# Reading a nanobody interface with ketopantoate hydroxymethyltransferase

The target is ketopantoate hydroxymethyltransferase from Paenibacillus.

Target sequence: MDQEILNDLALHLNSRITKVVLNGVYEITDFIVKEVTASTVVLNFLIPADDVSLVTLIEVKGDNLRISSKPVNVPITSDNLMLETFDITEVTN

Starting nanobody, numbered sequentially along the chain: QLQLVESGGGLVQPGGSLRLSCEASGFIYKIYVMGWYRQAPGKQRELVAFITDGDMIYYADSVKGRFTISRDNAKNTVYLQMNSLRPEDTAIYYCATNASLSGDPKDIKLYWGKGTPVTVSS

Backbone model:
Amino acid sequence: MDQEILNDLALHLNSRITKVVLNGVYEITDFIVKEVTASTVVLNFLIPADDVSLVTLIEVKGDNLRISSKPVNVPITSDNLMLETFDITEVTN
Amino acid sequence: QLQLVESGGGLVQPGGSLRLSCEASGFIYKIYVMGWYRQAPGKQRELVAFITDGDMIYYADSVKGRFTISRDNAKNTVYLQMNSLRPEDTAIYYCATNASLSGDPKDIKLYWGKGTPVTVSS
Repeated sequence: MDQEILNDLALHLNSRITKVVLNGVYEITDFIVKEVTASTVVLNFLIPADDVSLVTLIEVKGDNLRISSKPVNVPITSDNLMLETFDITEVTN
Repeated sequence: QLQLVESGGGLVQPGGSLRLSCEASGFIYKIYVMGWYRQAPGKQRELVAFITDGDMIYYADSVKGRFTISRDNAKNTVYLQMNSLRPEDTAIYYCATNASLSGDPKDIKLYWGKGTPVTVSS
């Protein structure tokens, strides 16, 4: 699959992402970085220590769309800059 | 390979100033965020400040009004001007960057420098 098509798919995925949800309840809509590099969506977002002390679930969501759900175990003792990436790849057999 | 080289740390009295520098070198496709973390002995590493390639700036509450982050994109260099230093600012200061070296997903991550020690004592 041509790299240009994989880039277009990543751009479309990035356009569908609207928020990150922590622990099923805490929503982050203001991304520090929300960009596409090659076929990868790159997200940076700040987790404020005043609002969250332990992250056990990170969900990336769009409008009526769950894009990913990742169980984690991240104590938050100071503001934390998180990185999440989504790489669009061809599956071949 | 990306290398982050910090400089400008040292010993200073309370109320003094230091200017930290961090140069990113090697082949770099894109830098998204450059910033500074610090770690005092026996404590967890904490975020101090960052600046994005779009000039969005963040400061930890403990340093607002005293520290200033800036960058020189032509040199892939980030600076931290630290004024009105206090004993609680004593730590090893680490440069960190969220960067892409080649566009390969394995290379899009947070890269760390070796750190520069800062001691604030009377």

All structures and binding outcomes here are computed predictions, not experimental measurements.

## CDR3 and CDR1 against the target's strands

Binder Leu110, in CDR3, only grazes target Leu83. What happens to affinity when L110Q is introduced? Predicted affinity rises, and this variant becomes the parent, the design on which further mutations are made. Gln110 grazes the same leucine, while binder Asn98 stops packing against it. These contacts do not explain the gain.

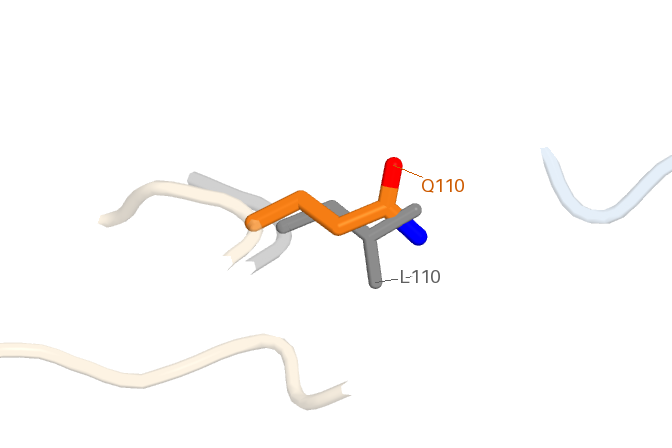
L110Q, with the old side chain gray and the new one orange; target residues, blue in other close-ups, are too distant to be drawn. Only one of the repeated predictions is pictured each time, with dashes for its possible hydrogen bonds; a bond that most other predictions lack is treated as absent in the text.

Binder Val33, in CDR1, lightly touches the target's Val33, Asn44 and Leu81. Does V33I leave affinity intact? Yes, predicted affinity is about the same, and the parent stays. The larger isoleucine packs against all three residues, so extra contact here does not necessarily bring a benefit.

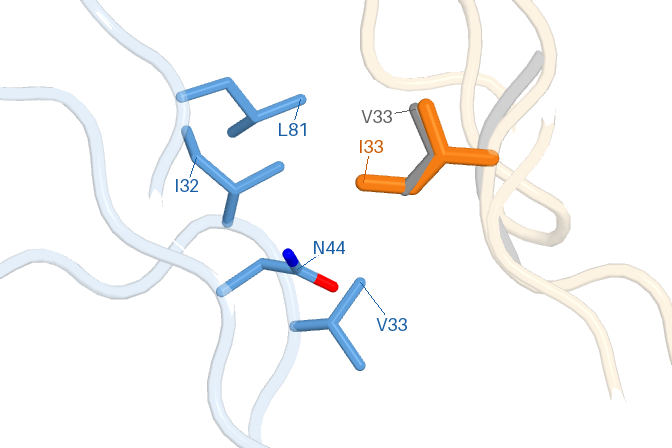
V33I beside target Ile32, Val33, Asn44 and Leu81.

Binder Tyr29 rests on target Thr37, and binder Ile108 lies against target Thr40, Val42 and Leu83. How does a variant with Y29L and I108A compare with the parent? It falls far short in predicted affinity and is set aside. It cannot be placed reliably on the target. Both mutations shrink side chains that supply packing, but this trial cannot divide the loss between them.

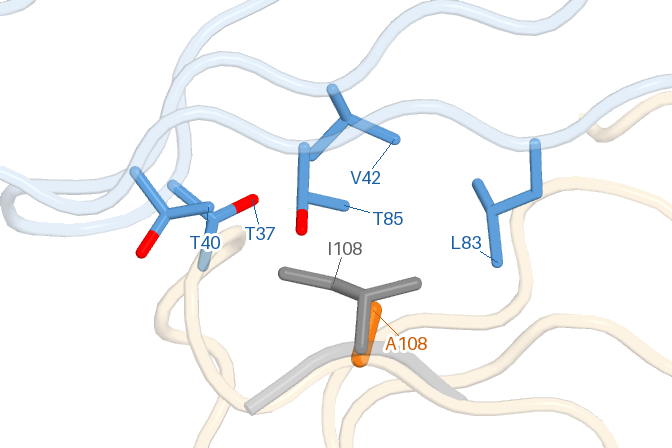
I108A, laid onto the parent's pose, with target Thr37, Thr40, Val42, Leu83 and Thr85.

Binder Tyr32 packs against target Val33, Glu35 and Val42 and hydrogen-bonds to Thr37, while binder Val33 makes its light contacts next door. Would Y32N with V33K be worth keeping? No, predicted binding declines sharply. No dependable pose emerges. Losing the ring, bringing a charge near a partly hydrophobic surface, or both could be responsible.

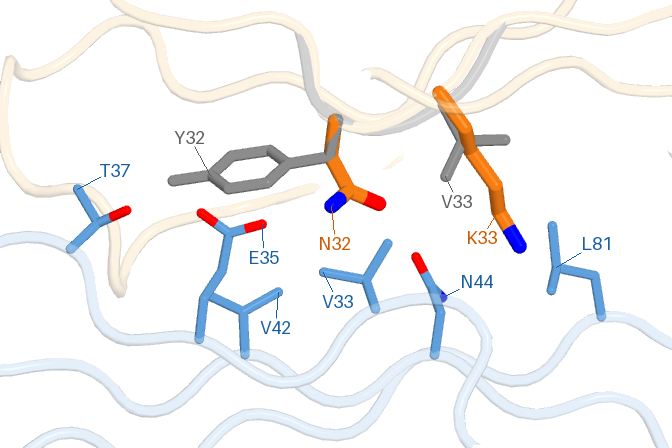
Y32N and V33K, laid onto the parent's pose, with target Val33, Glu35, Thr37, Val42, Asn44 and Leu81.

## Aromatic contacts in CDR1 and CDR2

Binder Tyr58 lies against target Leu46 and Asp79 and hydrogen-bonds to the latter; binder Lys109 just brushes target Leu83. Will a variant with Y58L and K109Y bind better or worse? Far worse, by prediction, so the parent stays. Its position on the target is uncertain. Leucine cannot make tyrosine's hydrogen bond, a plausible cost, although the new ring at 109 may also interfere.

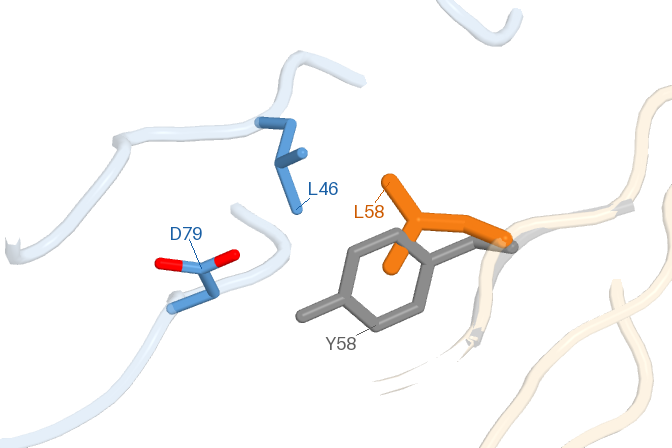
Y58L, laid onto the parent's pose, with target Leu46 and Asp79.

What verdict would you give Y29S alone, which replaces the binder ring resting on target Thr37? Strongly unfavourable: predicted binding goes far down, and Tyr29 stays. The variant has no trustworthy pose. With only one residue changed, the loss belongs to this mutation, probably because serine is too small to cover the threonine or support the loop's shape.

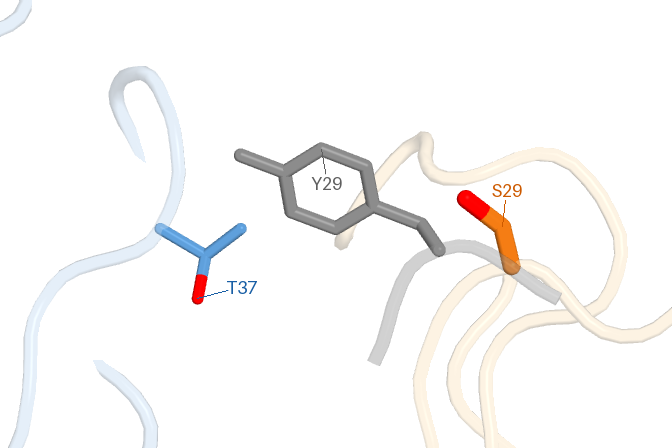
Y29S beside target Thr37.

Binder Phe50 sits on target Ile32 and Leu81, and binder Val33 skims target Val33, Asn44 and Leu81. What happens to affinity when V33N and F50L come in together? Predicted affinity falls steeply, and neither is kept. The arrangement of the complex becomes uncertain. A polar amide and a smaller hydrophobe may cover this greasy patch poorly, though their effects cannot be separated.

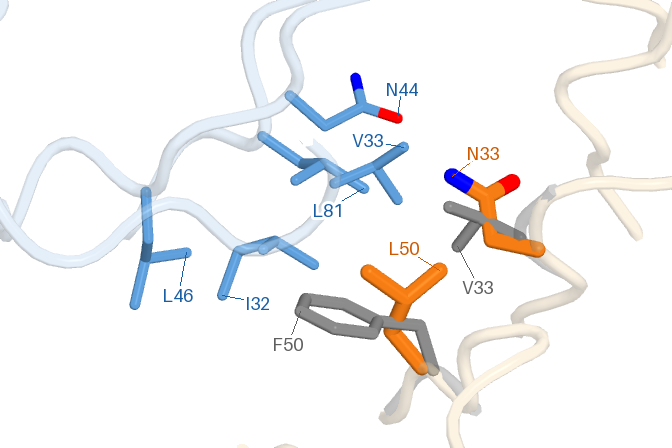
V33N and F50L, laid onto the parent's pose, with target Ile32, Val33, Asn44, Leu46 and Leu81.

## Around target Asn44 and Ile32

Binder Asp55 has no steady partner on the target, whereas binder Asn98 hydrogen-bonds to target Asn44. Do D55G and N98S leave affinity intact? Predicted affinity actually increases, and both enter the parent. Gly55 makes no lasting contact either, and Ser98 only grazes target Asn44 and Leu83, so the gain comes despite a lost hydrogen bond. Glycine might ease the CDR2 turn or remove unwelcome negative charge, but the contacts establish no cause.

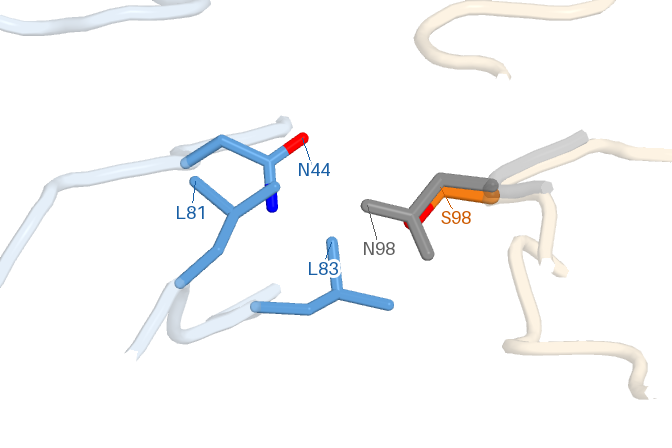
N98S beside target Asn44, Leu81 and Leu83.

In the binder's CDR2, Thr52 brushes target Ile32 and Val33, and Met56 leans on that same isoleucine. How does T52S with M56K compare with the parent? It outperforms the parent in predicted affinity and takes its place.

Ser52 keeps the light contacts. Lys56 still packs against target Ile32 and adds a salt bridge to Asp30 and a hydrogen bond to the Phe31 backbone. Lysine's hydrocarbon stem and charged tip seem well matched to this spot, although the trial does not isolate it. Elsewhere, binder Val33 settles against target Asn44, binder Tyr32 stops packing on target Glu35, and binder Asp53 comes near that like-charged glutamate.

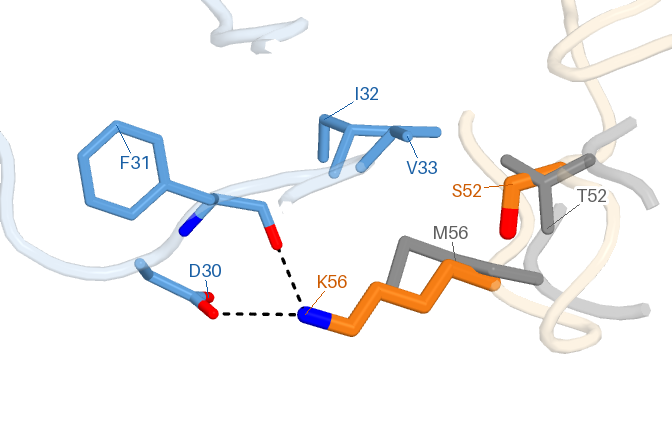
T52S and M56K beside target Asp30, Phe31, Ile32 and Val33.

Binder Phe50 still covers target Ile32 and Leu81. If F50Y were adopted, would it be worth keeping? No, predicted binding declines. Tyrosine packs against the same two residues, so no missing contact accounts for this. Its hydroxyl may be giving up water beside hydrophobic side chains without gaining a partner.

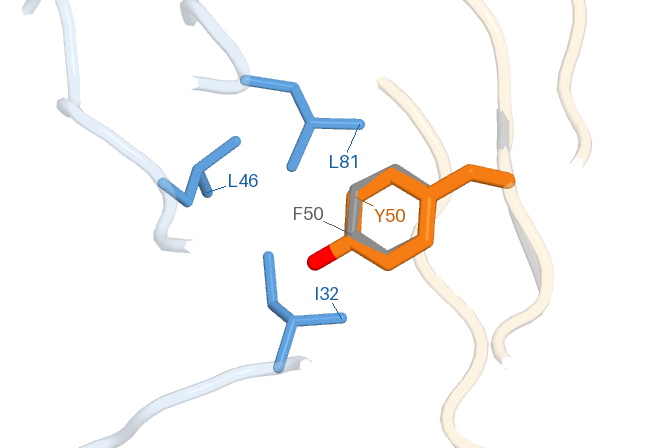
F50Y beside target Ile32, Leu46 and Leu81.

## Around target Asp87 and Glu35

Binder Lys106 forms a salt bridge with target Asp87 and a backbone hydrogen bond to Thr40. Is K106Y going to bind better or worse? Worse, in the prediction, so Lys106 stays. Tyrosine keeps the backbone bond, packs against target Gln3 and Ala38, and hydrogen-bonds to Gln3. These additions apparently do not repay the lost interaction with Asp87.

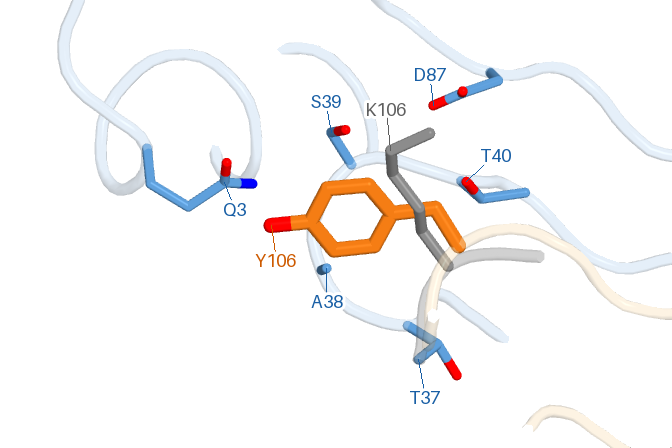
K106Y beside target Gln3, Thr37, Ala38, Ser39, Thr40 and Asp87.

Binder Tyr32 now covers target Val33 and Val42 and hydrogen-bonds to Thr37. What verdict would you give Y32R? Very unfavourable: predicted binding drops a long way, and the mutation is discarded. Arginine keeps the target Val33 and Thr37 contacts and adds a salt bridge to Glu35. However, it leaves target Val42, and binder Val33 stops packing on target Asn44. The ring's broad packing probably matters more here than a charge pair.

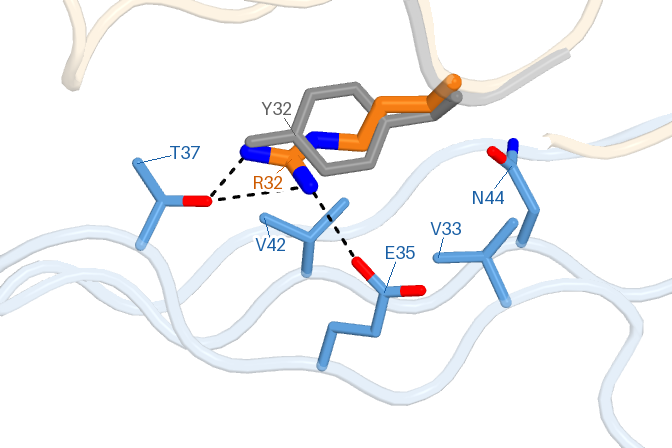
Y32R beside target Val33, Glu35, Thr37, Val42 and Asn44.

Binder Lys30 makes a salt bridge with target Glu35. What happens to affinity with K30R? Predicted affinity falls, and the parent keeps lysine. The bridge survives, but binder Val33 loses its packing against target Asn44. The bulkier arginine may shift CDR1, a reminder that equal charge need not mean equal fit.

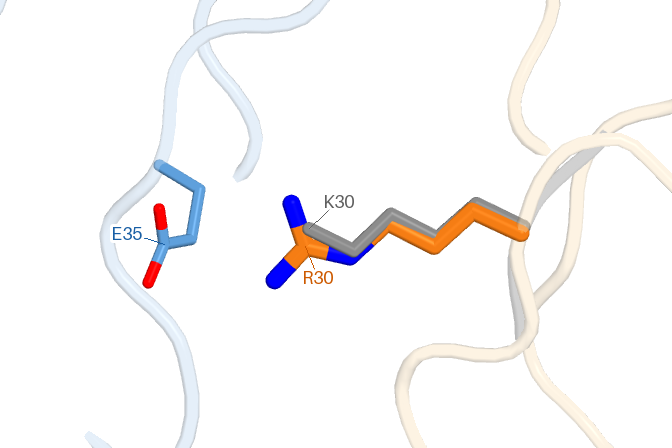
K30R beside target Glu35.

Binder Pro105 just reaches target Thr37, while binder Ile108 nestles against target Thr40, Val42 and Leu83. Do P105Q and I108S leave affinity intact? No, predicted affinity drops, and neither is carried forward. Gln105 finds no steady partner, and Ser108 only skims target Val42, Leu83 and Thr85. Binder Lys106 loses both its target interactions, though binder Tyr32 regains packing on target Glu35. A looser CDR3 is a likely explanation, and either mutation could contribute.

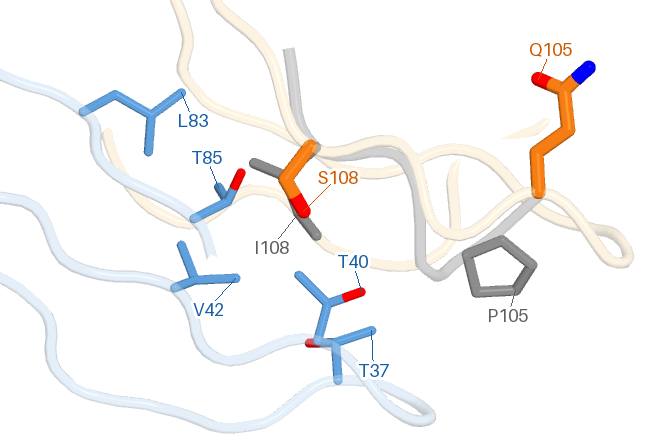
P105Q and I108S beside target Thr37, Thr40, Val42, Leu83 and Thr85.

The parent's Pro105 grazes target Thr37, and its Lys106 holds target Thr40 and Asp87. How does P105S with K106R compare? It matches the parent closely in predicted affinity and does not replace it. Arg106 has no stable contact, and binder Ile108 stops packing on target Leu83, but Ser105 now touches and hydrogen-bonds to target Asp87. One polar contact with this aspartate may stand in for another.

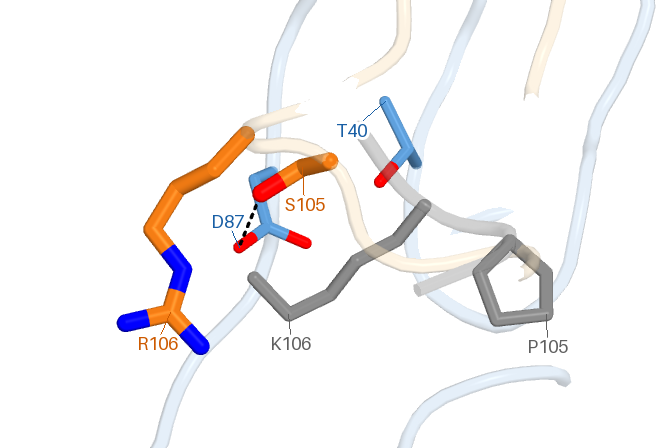
P105S and K106R beside target Thr40 and Asp87, with the parent laid onto the variant's pose.

## Over target Ile32 and Val33

Binder Phe50 spans target Ile32 and Leu81. Would F50M be worth keeping? No, binding is predicted to decline. Methionine retains Ile32 but no longer packs on Leu81, while binder Lys106 gains packing against target Asp87. Taken with F50Y, this suggests that the site prefers a broad, wholly nonpolar ring.

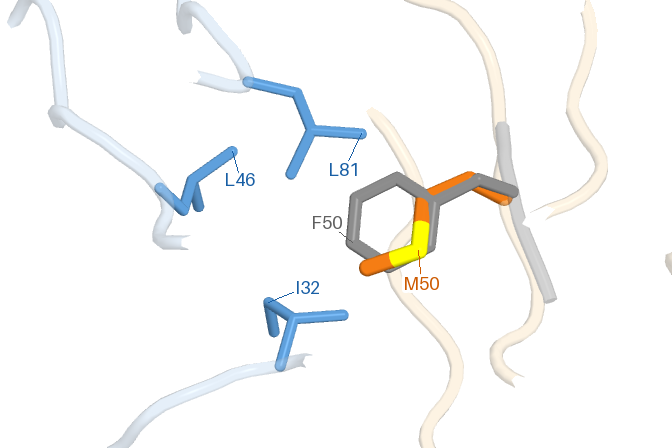
F50M beside target Ile32, Leu46 and Leu81.

Binder Tyr32 engages target Val33, Val42 and Thr37. Will Y32T bind better or worse? It is predicted to bind worse, so tyrosine stays. Threonine keeps only the target Val33 contact. Binder Lys30 and Ile108 gain packing on target Thr37, as does binder Lys106 on target Asp87, while binder Val33 and Ile108 lose theirs on target Asn44 and Thr40, respectively. Like arginine, threonine leaves target Val42, which suggests that tyrosine's reach across both valines matters.

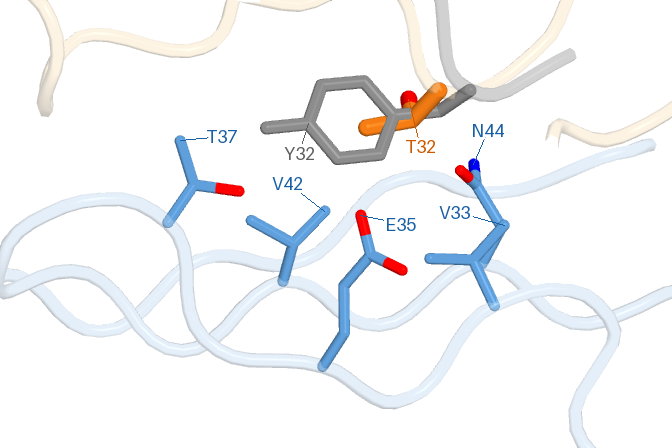
Y32T beside target Val33, Glu35, Thr37, Val42 and Asn44.

Binder Ser52 lightly touches target Ile32 and Val33, and binder Lys56 engages target Asp30, Phe31 and Ile32. What verdict would you give S52W with K56Y? Strongly unfavourable: predicted binding falls far, and the parent stands. No reliable pose is found. Tryptophan may crowd a small space, and tyrosine cannot form lysine's salt bridge, but neither effect is isolated.

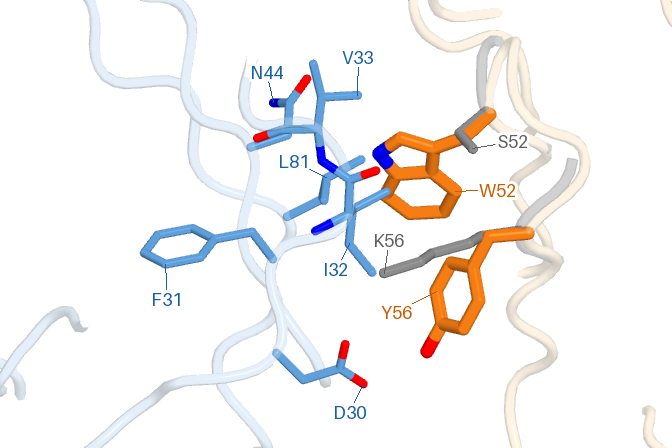
S52W and K56Y, laid onto the parent's pose, with target Asp30, Phe31, Ile32, Val33, Asn44 and Leu81.

## The whole interface

The best design carries T52S, D55G, M56K, N98S and L110Q. It is predicted to bind far better than the starting nanobody, and its interface is modelled with confidence.

Final sequence: QLQLVESGGGLVQPGGSLRLSCEASGFIYKIYVMGWYRQAPGKQRELVAFISDGGKIYYADSVKGRFTISRDNAKNTVYLQMNSLRPEDTAIYYCATSASLSGDPKDIKQYWGKGTPVTVSS

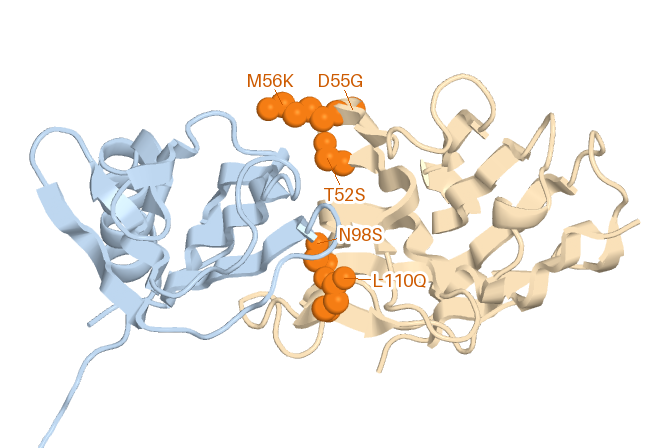
The final complex, with the target pale blue, the binder pale orange and the side chains that differ from the start as orange spheres.

The predictions favour a binder that covers the target's strands with aromatic side chains. Single mutations give the clearest support to Tyr29 on target Thr37, Tyr32 across target Val33 and Val42 with a hydrogen bond to Thr37, and Phe50 on target Ile32 and Leu81. Paired mutations suggest, less firmly, keeping Tyr58 against target Leu46 and Asp79, and the hydrophobic Ile108 against target Thr40, Val42 and Leu83.

Around that core, they favour partners for the target's acidic residues: binder Lys30 for Glu35, Lys56 for Asp30, and Lys106 for Asp87, though Ser105 paired with Arg106 does about as well. Small residues at binder positions 52, 55 and 98 and glutamine at 110 accompany the predicted gains without a clear explanation in the contacts.

The predictions disfavour shrinking the aromatic residues, adding a hydroxyl at binder position 50, swapping Lys30 for arginine, and placing bulky rings at 52 and 56 together. A new salt bridge or hydrogen bond is best judged against the contacts given up to make it.